The patch of maspardin (isoform 2) that this minibinder covers is largely hydrophobic. Tryptophan, leucine, methionine and phenylalanine side chains project from helices and loops, with polar and charged residues among and around them.

The target sequence is: MGEIKVSPDYNWFRSTVPLKKIIVDDDDSKIWSLYDAGPRSIRCPLIFLPPVSGTADVFFQQILALTGWGYRVIALQYPVYWDHLEFCDGFRKLLDHLQLDKVHLFGASLGGFLAQKFAEYTHKSPRVHSLILCNAFSDTSIFNQTWTANSFWLMPAFMLKKIVLGNFSSGPVDPMMADAIDFMVDRLESLGQSELASRLTLNCQNSYVEPHKIRDIPVTIMDVFDQSALSTEAKEEMYKLYPNARRAHLKTGGNFPYLCRSAEVNLYVQVSPAWTPEHVRFRDPPQDSAP

The binder has 85 residues and three helices, and it starts as: SRYGEITKEELEEQVRPLAELRADMFEEDNDGEDVDEEDLEEFLEGWKEDGFAEDFIDSDEEIEEVAEMQEEAFYEVMRERRRRR

A model of the two together, with the target as the first chain:
């Protein structure tokens, strides 16, 4: 393995998949950056929502692999939002701009929480076909802090980065995991103060997901046994919320399995029963092996 | 603005924990040694270069007001710690 940001696949991704910018508010203040790859004829794409530390291109391995299998994939970089309702309304406007009625969501950590809040937000007018929740949580109260979420906007970027870096690993890492961590550190360094403060505010602002509003949405829970950001209690709450969820467990991969265990992550995405037939109409999903 | 939706009391509650953290970092960098006012001013100048979330605030006047509150809170924490030594 080598440094990801100079790898052939990352260089190919950067040269072939353009970053698009979409403005959703009248005053041009909310600019979504995104990668949108794959066949335009697919009207229900899979959308990736990054963690606090991630830019949209942390999902480049999923973009390359899934579009090679005929999927349409969108990876997002959020504008600055300061509460969950504001985020959800902005995301709805993005989907309307893209002329997408319903979507599948893959959310990593914070991105998984925001995906659930958006499914809840659209409960009465559904916009979410399915959820794939990777190292995610459903209740922000698990982040009991020395100070409230209301203090992050007052912090300089270096302090915010130090807080985020403190959660990157807590044990032995193999070379692939080390490379993934290095890439995530590089991507974290590209985020500005307002972006980091916003993401930490959304991560820690007191809120929870109401189970009855989303119980009819197919859910896949993707847990990595050796991840370090969430307590055992937080992970168990996810299974209580989604007792019928499909489980996509990885023994190793830490906090960023989409980078260091991309083949396994991609396989779980491909075999997820949450995909509509339109995404795979010319190919049956690979049949699950018994484990 | 979102700043305008915050009462002064609420802002003081948000600023105080940050001032305590700033003091912790300052004291760690100096190994708990006694430092003079010039050292404190140099530390604060370093912090100002990094900024804070100005998107939360609508005007330069409000930015300066918040920066002054943070600075005052930091000095207050440092004075309190000196008295406890």
């Amino acid at each position: 393995m080598g440094e990801i940001k100079v790898s052939p696949d990352y260089n190919w991704f950067r040269s072939t998949v353009p970053l698009k910018k979409i403005i959703v508010d009248d005053d041009d203040s909310k600019i979504w950056s995104l990668y949108d790859a794959g066949p335009r004829s697919i009207r229900c794409p899979l959308i990736f929502l990054p963690p606090v530390s991630g830019t949209a291109d942390v999902f480049f391995q999923q973009i390359l692999a899934l579009t090679g299998w005929g999927y349409r994939v969108i990876a997002l970089q959020y504008p600055v939002y300061w509460d969950h309702l504001e985020f959800c309304d902005g995301f709805r406007k993005l989907l309307d701009h893209l002329q997408l009625d319903k979507v599948h969501l893959f959310g990593a950590s914070l991105g998984g929480f925001l995906a659930q809040k958006f499914a809840e937000y659209t409960h009465k007018s559904p916009r979410v076909h399915s959820l794939i929740l990777c190292n995610a949580f459903s209740d922000t109260s698990i982040f009991n802090q020395t100070w409230t979420a209301n203090s992050f906007w007052l912090m300089p970027a270096f302090m915010l980065k130090k807080i985020v870096l403190g959660n990157f690993s807590s044990g032995p890492v193999d070379p692939m995991m080390a490379d993934a961590i290095d890439f995530m550190v590089d991507r974290l360094e590209s985020l500005g103060q307002s972006e980091l403060a916003s993401r930490l505010t959304l991560n820690c602002q007191n809120s929870y997901v109401e189970p009855h509003k989303i119980r009819d949405i197919p859910v896949t829970i993707m847990d990595v046994f050796d991840q370090s950001a969430l307590s055992t209690e937080a992970k168990e709450e996810m299974y209580k919320l989604y007792p019928n969820a499909r489980r996509a467990h990885l023994k190793t991969g830490g906090n960023f399995p989409y980078l260091c265990r991309s083949a396994e992550v991609n396989l779980y995405v491909q075999v997820s029963p949450a995909w509509t037939p339109e995404h795979v109409r010319f190919r049956d999903p690979p049949q699950d092996s018994a484990p | 603005s979102r700043y305008g939706e915050i009462t002064k009391e609420e802002l003081e509650e948000q600023v105080r924990p940050l001032a305590e953290l700033r003091a912790d970092m300052f004291e760690e960098d100096n190994d708990g040694e006694d430092v003079d006012e010039e050292d404190l001013e140099e530390f604060l100048e370093g912090w100002k270069e990094d900024g804070f979330a100005e998107d939360f605030i609508d005007s330069d006047e409000e930015i300066e007001e918040v920066a002054e509150m943070q600075e005052e809170a930091f000095y207050e924490v440092m004075r309190e710690r000196r008295r406890r030594r």

In the starting model, the binder's first helix runs past maspardin's Leu154, Met155 and Met159, while the loop after its second helix meets the target's Trp82 and Trp153. All structures and outcomes here are computed, and none has been tested by experiment. Each variant is built on the best design so far, the baseline, and compared with it.

We begin with isoleucine 57 to valine, in that binder loop, where the isoleucine rests against maspardin's Trp153. Predicted affinity falls sharply. The variant cannot be placed reliably on the target, so its contacts are unknown, but such a cost for one methyl group suggests a very close fit.

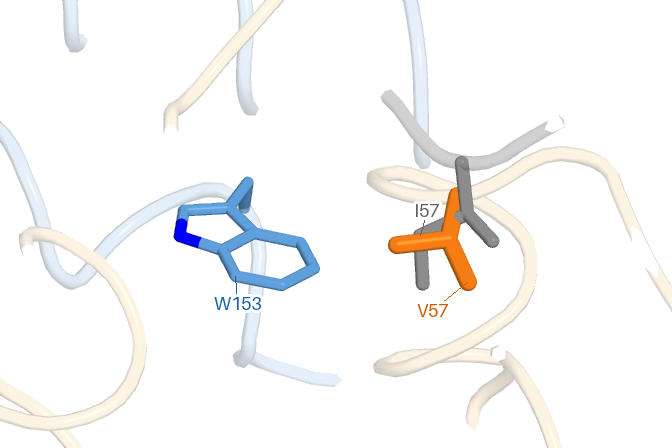
Isoleucine 57 to valine, overlaid on the earlier design's pose, with the old side chain in gray, the new one in orange and the target's Trp153 in blue. In every panel, a dashed line is a polar contact in that particular model; some don't hold up in repeat predictions, and the text doesn't count them.

Near the binder's N-terminus, Arg2 lies against the target's Trp82 and forms a salt bridge with its Glu86. Mutating arginine 2 to glutamate is predicted to be deleterious. Glu2 makes no lasting contact, probably because the reversed charge turns attraction to Glu86 into repulsion.

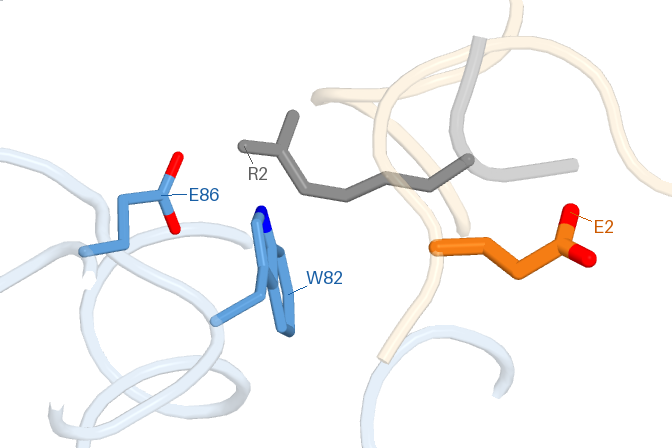
Arginine 2 to glutamate, with the target's Trp82 and Glu86.

Isoleucine 57 to lysine puts a long, charged side chain where the binder touches maspardin's Trp153. Predicted affinity falls, and no dependable bound arrangement emerges. Lysine is presumably a poor substitute for a compact hydrocarbon beside the tryptophan ring.

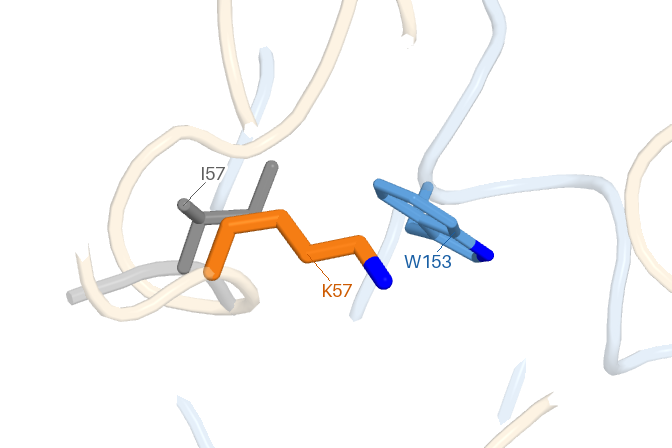
Isoleucine 57 to lysine, beside the target's Trp153.

In the same loop, aspartate 55 to glutamate lengthens a side chain that hydrogen-bonds to the target's Ser194. The mutation is predicted to be beneficial and joins the baseline. Glu55 keeps the bond, while the binder's Asp50 loses touch with the target's Pro156. The extra reach may allow a more relaxed geometry, though the contacts alone do not explain the gain.

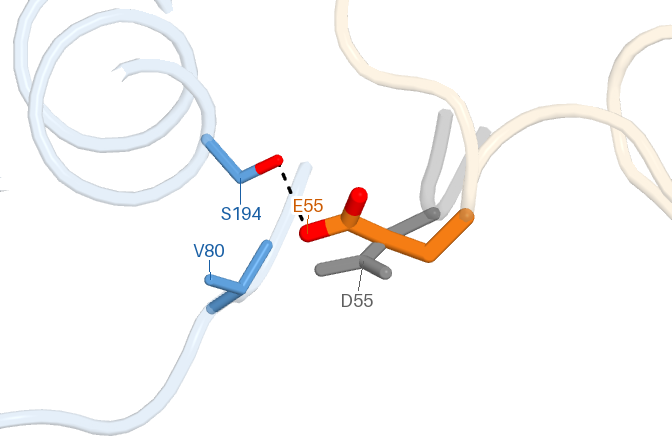
Aspartate 55 to glutamate, with the target's Val80 and Ser194.

On the first helix, the binder's Gln14 leans on maspardin's Asn150, makes a backbone hydrogen bond with Ser151 and also hydrogen-bonds to Trp153. With glutamine 14 to asparagine, predicted affinity falls. Asn14 only grazes the surface, and the binder's Gln70 leaves the target's Leu154. The amide is retained, but it now seems too short to reach its partners.

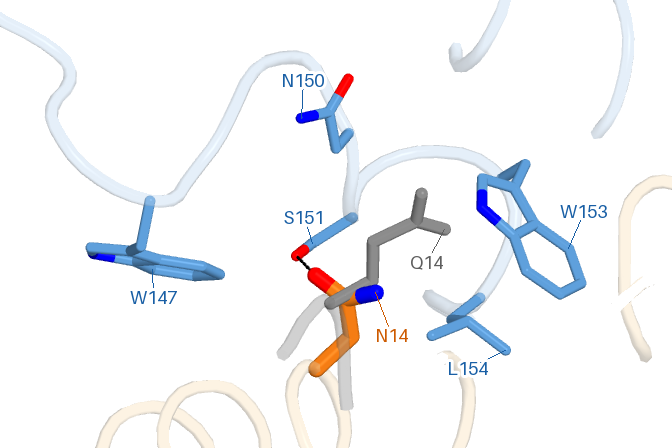
Glutamine 14 to asparagine, with the target's Trp147, Asn150, Ser151, Trp153 and Leu154.

The next variant changes alanine 53 to histidine. This loop alanine nestles among the target's Trp82, Trp153 and Ser194, with a backbone-to-backbone hydrogen bond to Trp153 and another backbone hydrogen bond with Gln193. The predicted effect is deleterious. His53 retains only the Ser194 contact, and new contacts elsewhere do not compensate. Its ring probably holds the loop too far out for the backbone to pair.

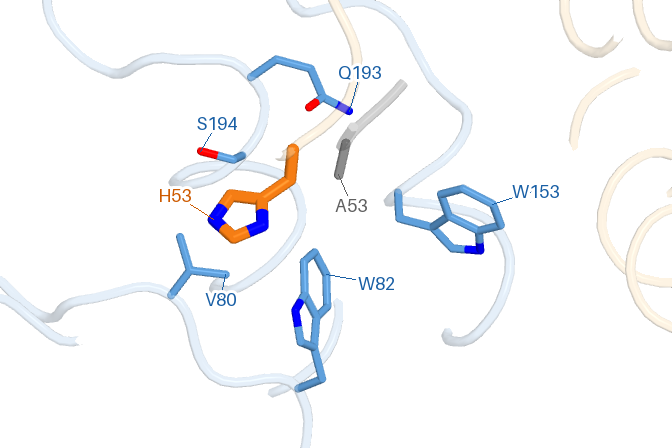
Alanine 53 to histidine, with the target's Val80, Trp82, Trp153, Gln193 and Ser194.

Leucine 18 to valine trims a first-helix residue that touches maspardin's Leu154 and Met155. Predicted affinity rises, and this variant becomes the baseline. Val18 keeps both partners and adds the target's Ser151, so the shorter hydrophobic side chain may let the helix settle more snugly.

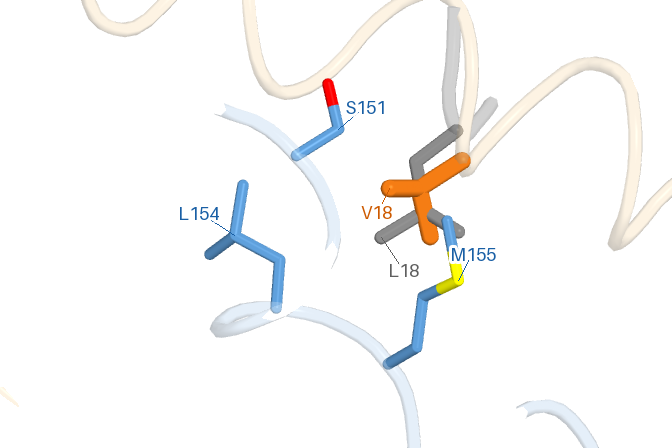
Leucine 18 to valine, with the target's Ser151, Leu154 and Met155.

The binder's Gly4, in the N-terminal loop, has no persistent partner on maspardin. Glycine 4 to arginine is predicted to be neutral and is not kept. The arginine finds no partner either, which likely explains the result, although the binder's Val18 loses its contact with the target's Leu154.

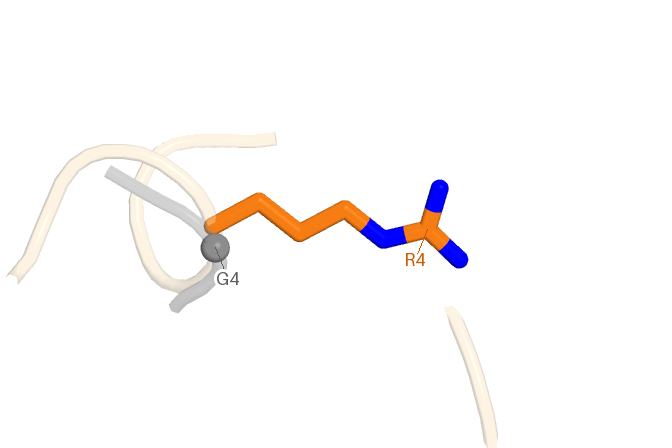
Glycine 4 to arginine, with no target residue close enough to draw.

On the third helix, arginine 82 to lysine alters another binder position that does not engage the target. Predicted affinity holds steady, and the baseline stands. Lys82 also stays out of the interface, where exchanging one positive charge for another probably matters little.

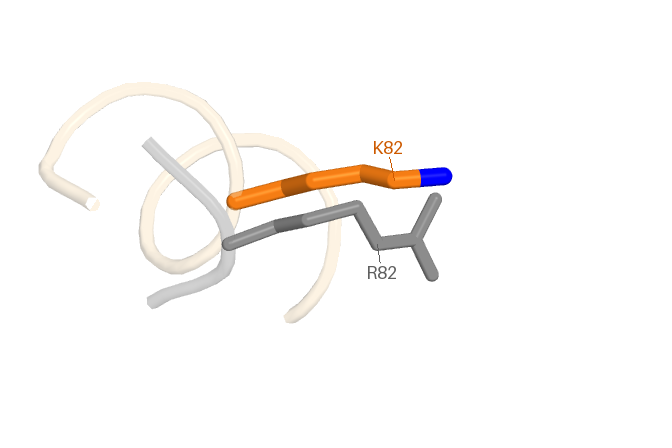
Arginine 82 to lysine, with no target residue near enough to show.

Phenylalanine 43 to tyrosine adds a hydroxyl to a second-helix ring that has no stable contact with maspardin in this baseline. The prediction is neutral, so phenylalanine stays. Tyr43 likewise makes no lasting contact, and its hydroxyl appears to offer nothing. Elsewhere the binder's Arg22 settles against the target's Met159, without a net gain.

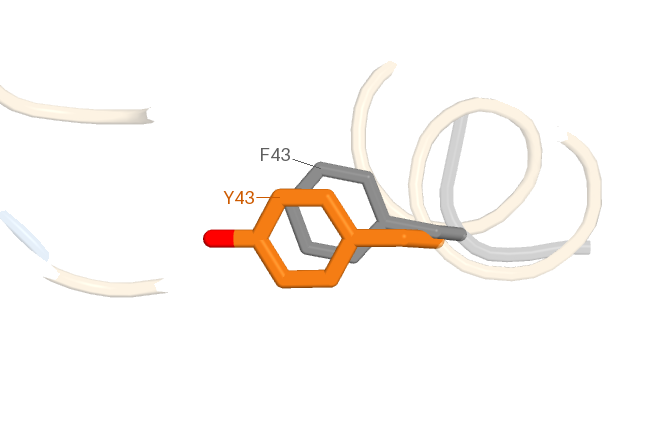
Phenylalanine 43 to tyrosine, with no target residue within drawing range.

Isoleucine 57 to aspartate places a short acid at the loop position that rests on maspardin's Trp153. This is predicted to be strongly deleterious. Asp57 loses hold of the target, and the binder's Phe52, Ala53 and Met25 part from the target's Trp153, Trp82 and Phe158, respectively. The binder's Tyr3 reaches Trp153 but does not rescue the variant. Since valine and lysine also fare poorly, isoleucine's shape and hydrophobicity may both be needed to organize this loop.

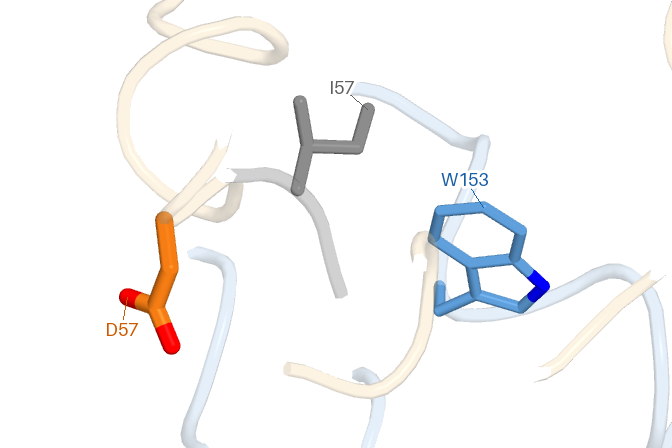
Isoleucine 57 to aspartate, beside the target's Trp153.

Nearby, the binder's Phe52 lies across maspardin's Trp153 and Leu154. Changing phenylalanine 52 to glutamine makes predicted affinity fall. Gln52 still touches Trp153 but gives up Leu154, which the binder's Leu11 now contacts. A flexible amide likely covers this nonpolar surface less well than an aromatic ring.

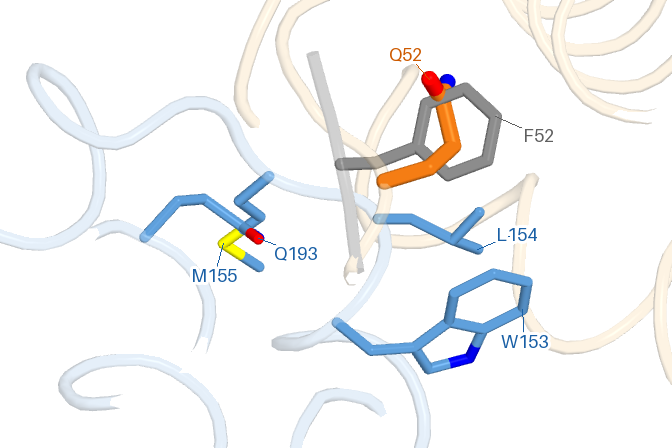
Phenylalanine 52 to glutamine, with the target's Trp153, Leu154, Met155 and Gln193.

Back on the first helix, arginine 22 to leucine replaces a residue that only brushes the target's Met159. Predicted affinity rises sharply, and the mutation enters the baseline. Leu22 sits against Met159, as Val18 now does too, while the binder's Leu21 reaches the target's Ile163 and Phe43 reaches Pro156. The binder's Trp47 moves off Pro156, Phe158 and Met159. Replacing a charge with hydrocarbon seems to let the whole hydrophobic cluster repack around the methionine.

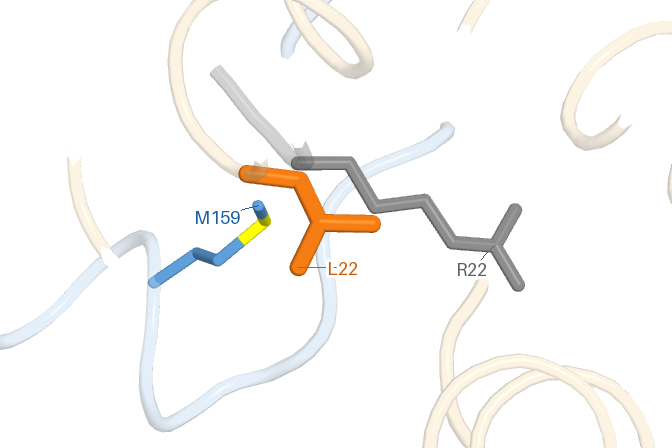
Arginine 22 to leucine, beside the target's Met159.

Alanine 53 to histidine returns on this baseline, where the alanine still touches maspardin's Trp82 and Trp153 and keeps its backbone hydrogen bonds with Trp153 and Gln193. It is again predicted to be deleterious. His53 contacts the target's Val80, Trp82 and Ser194, and the binder's Glu55 gains a salt bridge to the target's Lys30. However, the backbone bonds vanish and the binder's Phe52 slips off Trp153, suggesting that a closely seated loop is worth more than the added contacts.

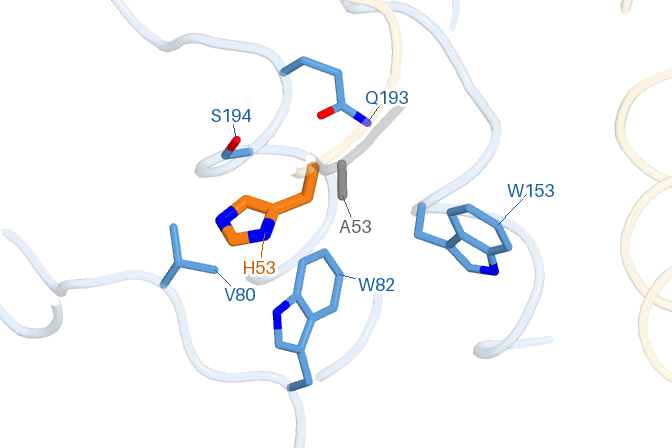
Alanine 53 to histidine, among the target's Val80, Trp82, Trp153, Gln193 and Ser194.

The binder's Met25, on the first helix, touches maspardin's Phe158, Met159 and Lys162. Methionine 25 to phenylalanine leaves predicted affinity about level and is not carried forward. Phe25 keeps Phe158 and Lys162 but loses Met159, a loss that its broader ring may offset.

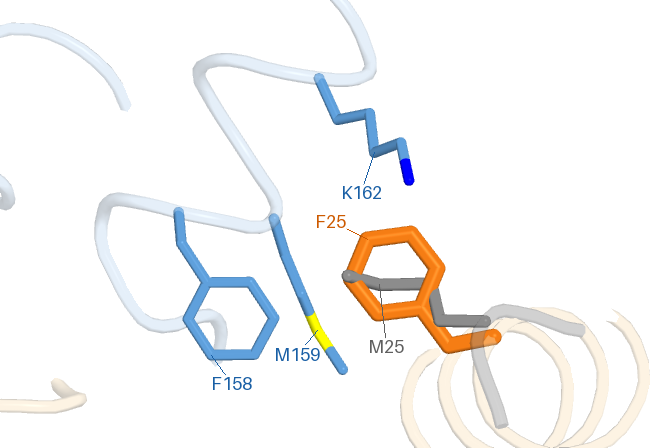
Methionine 25 to phenylalanine, with the target's Phe158, Met159 and Lys162.

The best design overall combines aspartate 55 to glutamate, leucine 18 to valine and arginine 22 to leucine. Its interface is modelled with confidence, and its predicted affinity is far above that of the start.

Its sequence is: SRYGEITKEELEEQVRPVAELLADMFEEDNDGEDVDEEDLEEFLEGWKEDGFAEEFIDSDEEIEEVAEMQEEAFYEVMRERRRRR

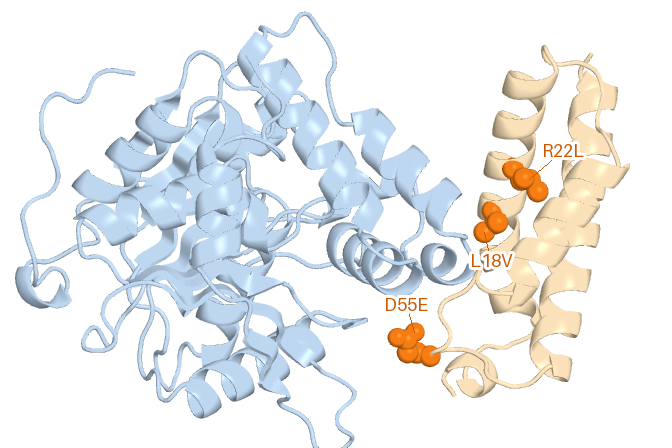
The final complex, with the target in pale blue, the binder in pale orange and the side chains that differ from the start as orange spheres.

The predictions favor a binder that fits two neighboring hydrophobic areas of maspardin closely. Around the target's Trp82 and Trp153, they prefer a binder loop with isoleucine at 57, an aromatic ring at 52 and a small alanine at 53, where the backbone pairs with the target. The binder's Phe56 touches both tryptophans too, though no variant tests it. Around the target's Met159, they favor nonpolar side chains along the binder's first helix: valine at 18, leucine at 22 and either methionine or phenylalanine at 25, supported by Leu21 and the second helix's Phe43.

The favored polar residues have suitable charge and reach, with the binder's Arg2 meeting the target's Glu86, Gln14 meeting Ser151 and Trp153, and Glu55 meeting Ser194. The predictions argue against shortening or charging position 57, crowding 53 with histidine, making 52 polar, shortening 14 or reversing the charge at 2, and they show no gain from the mutations tried away from the interface.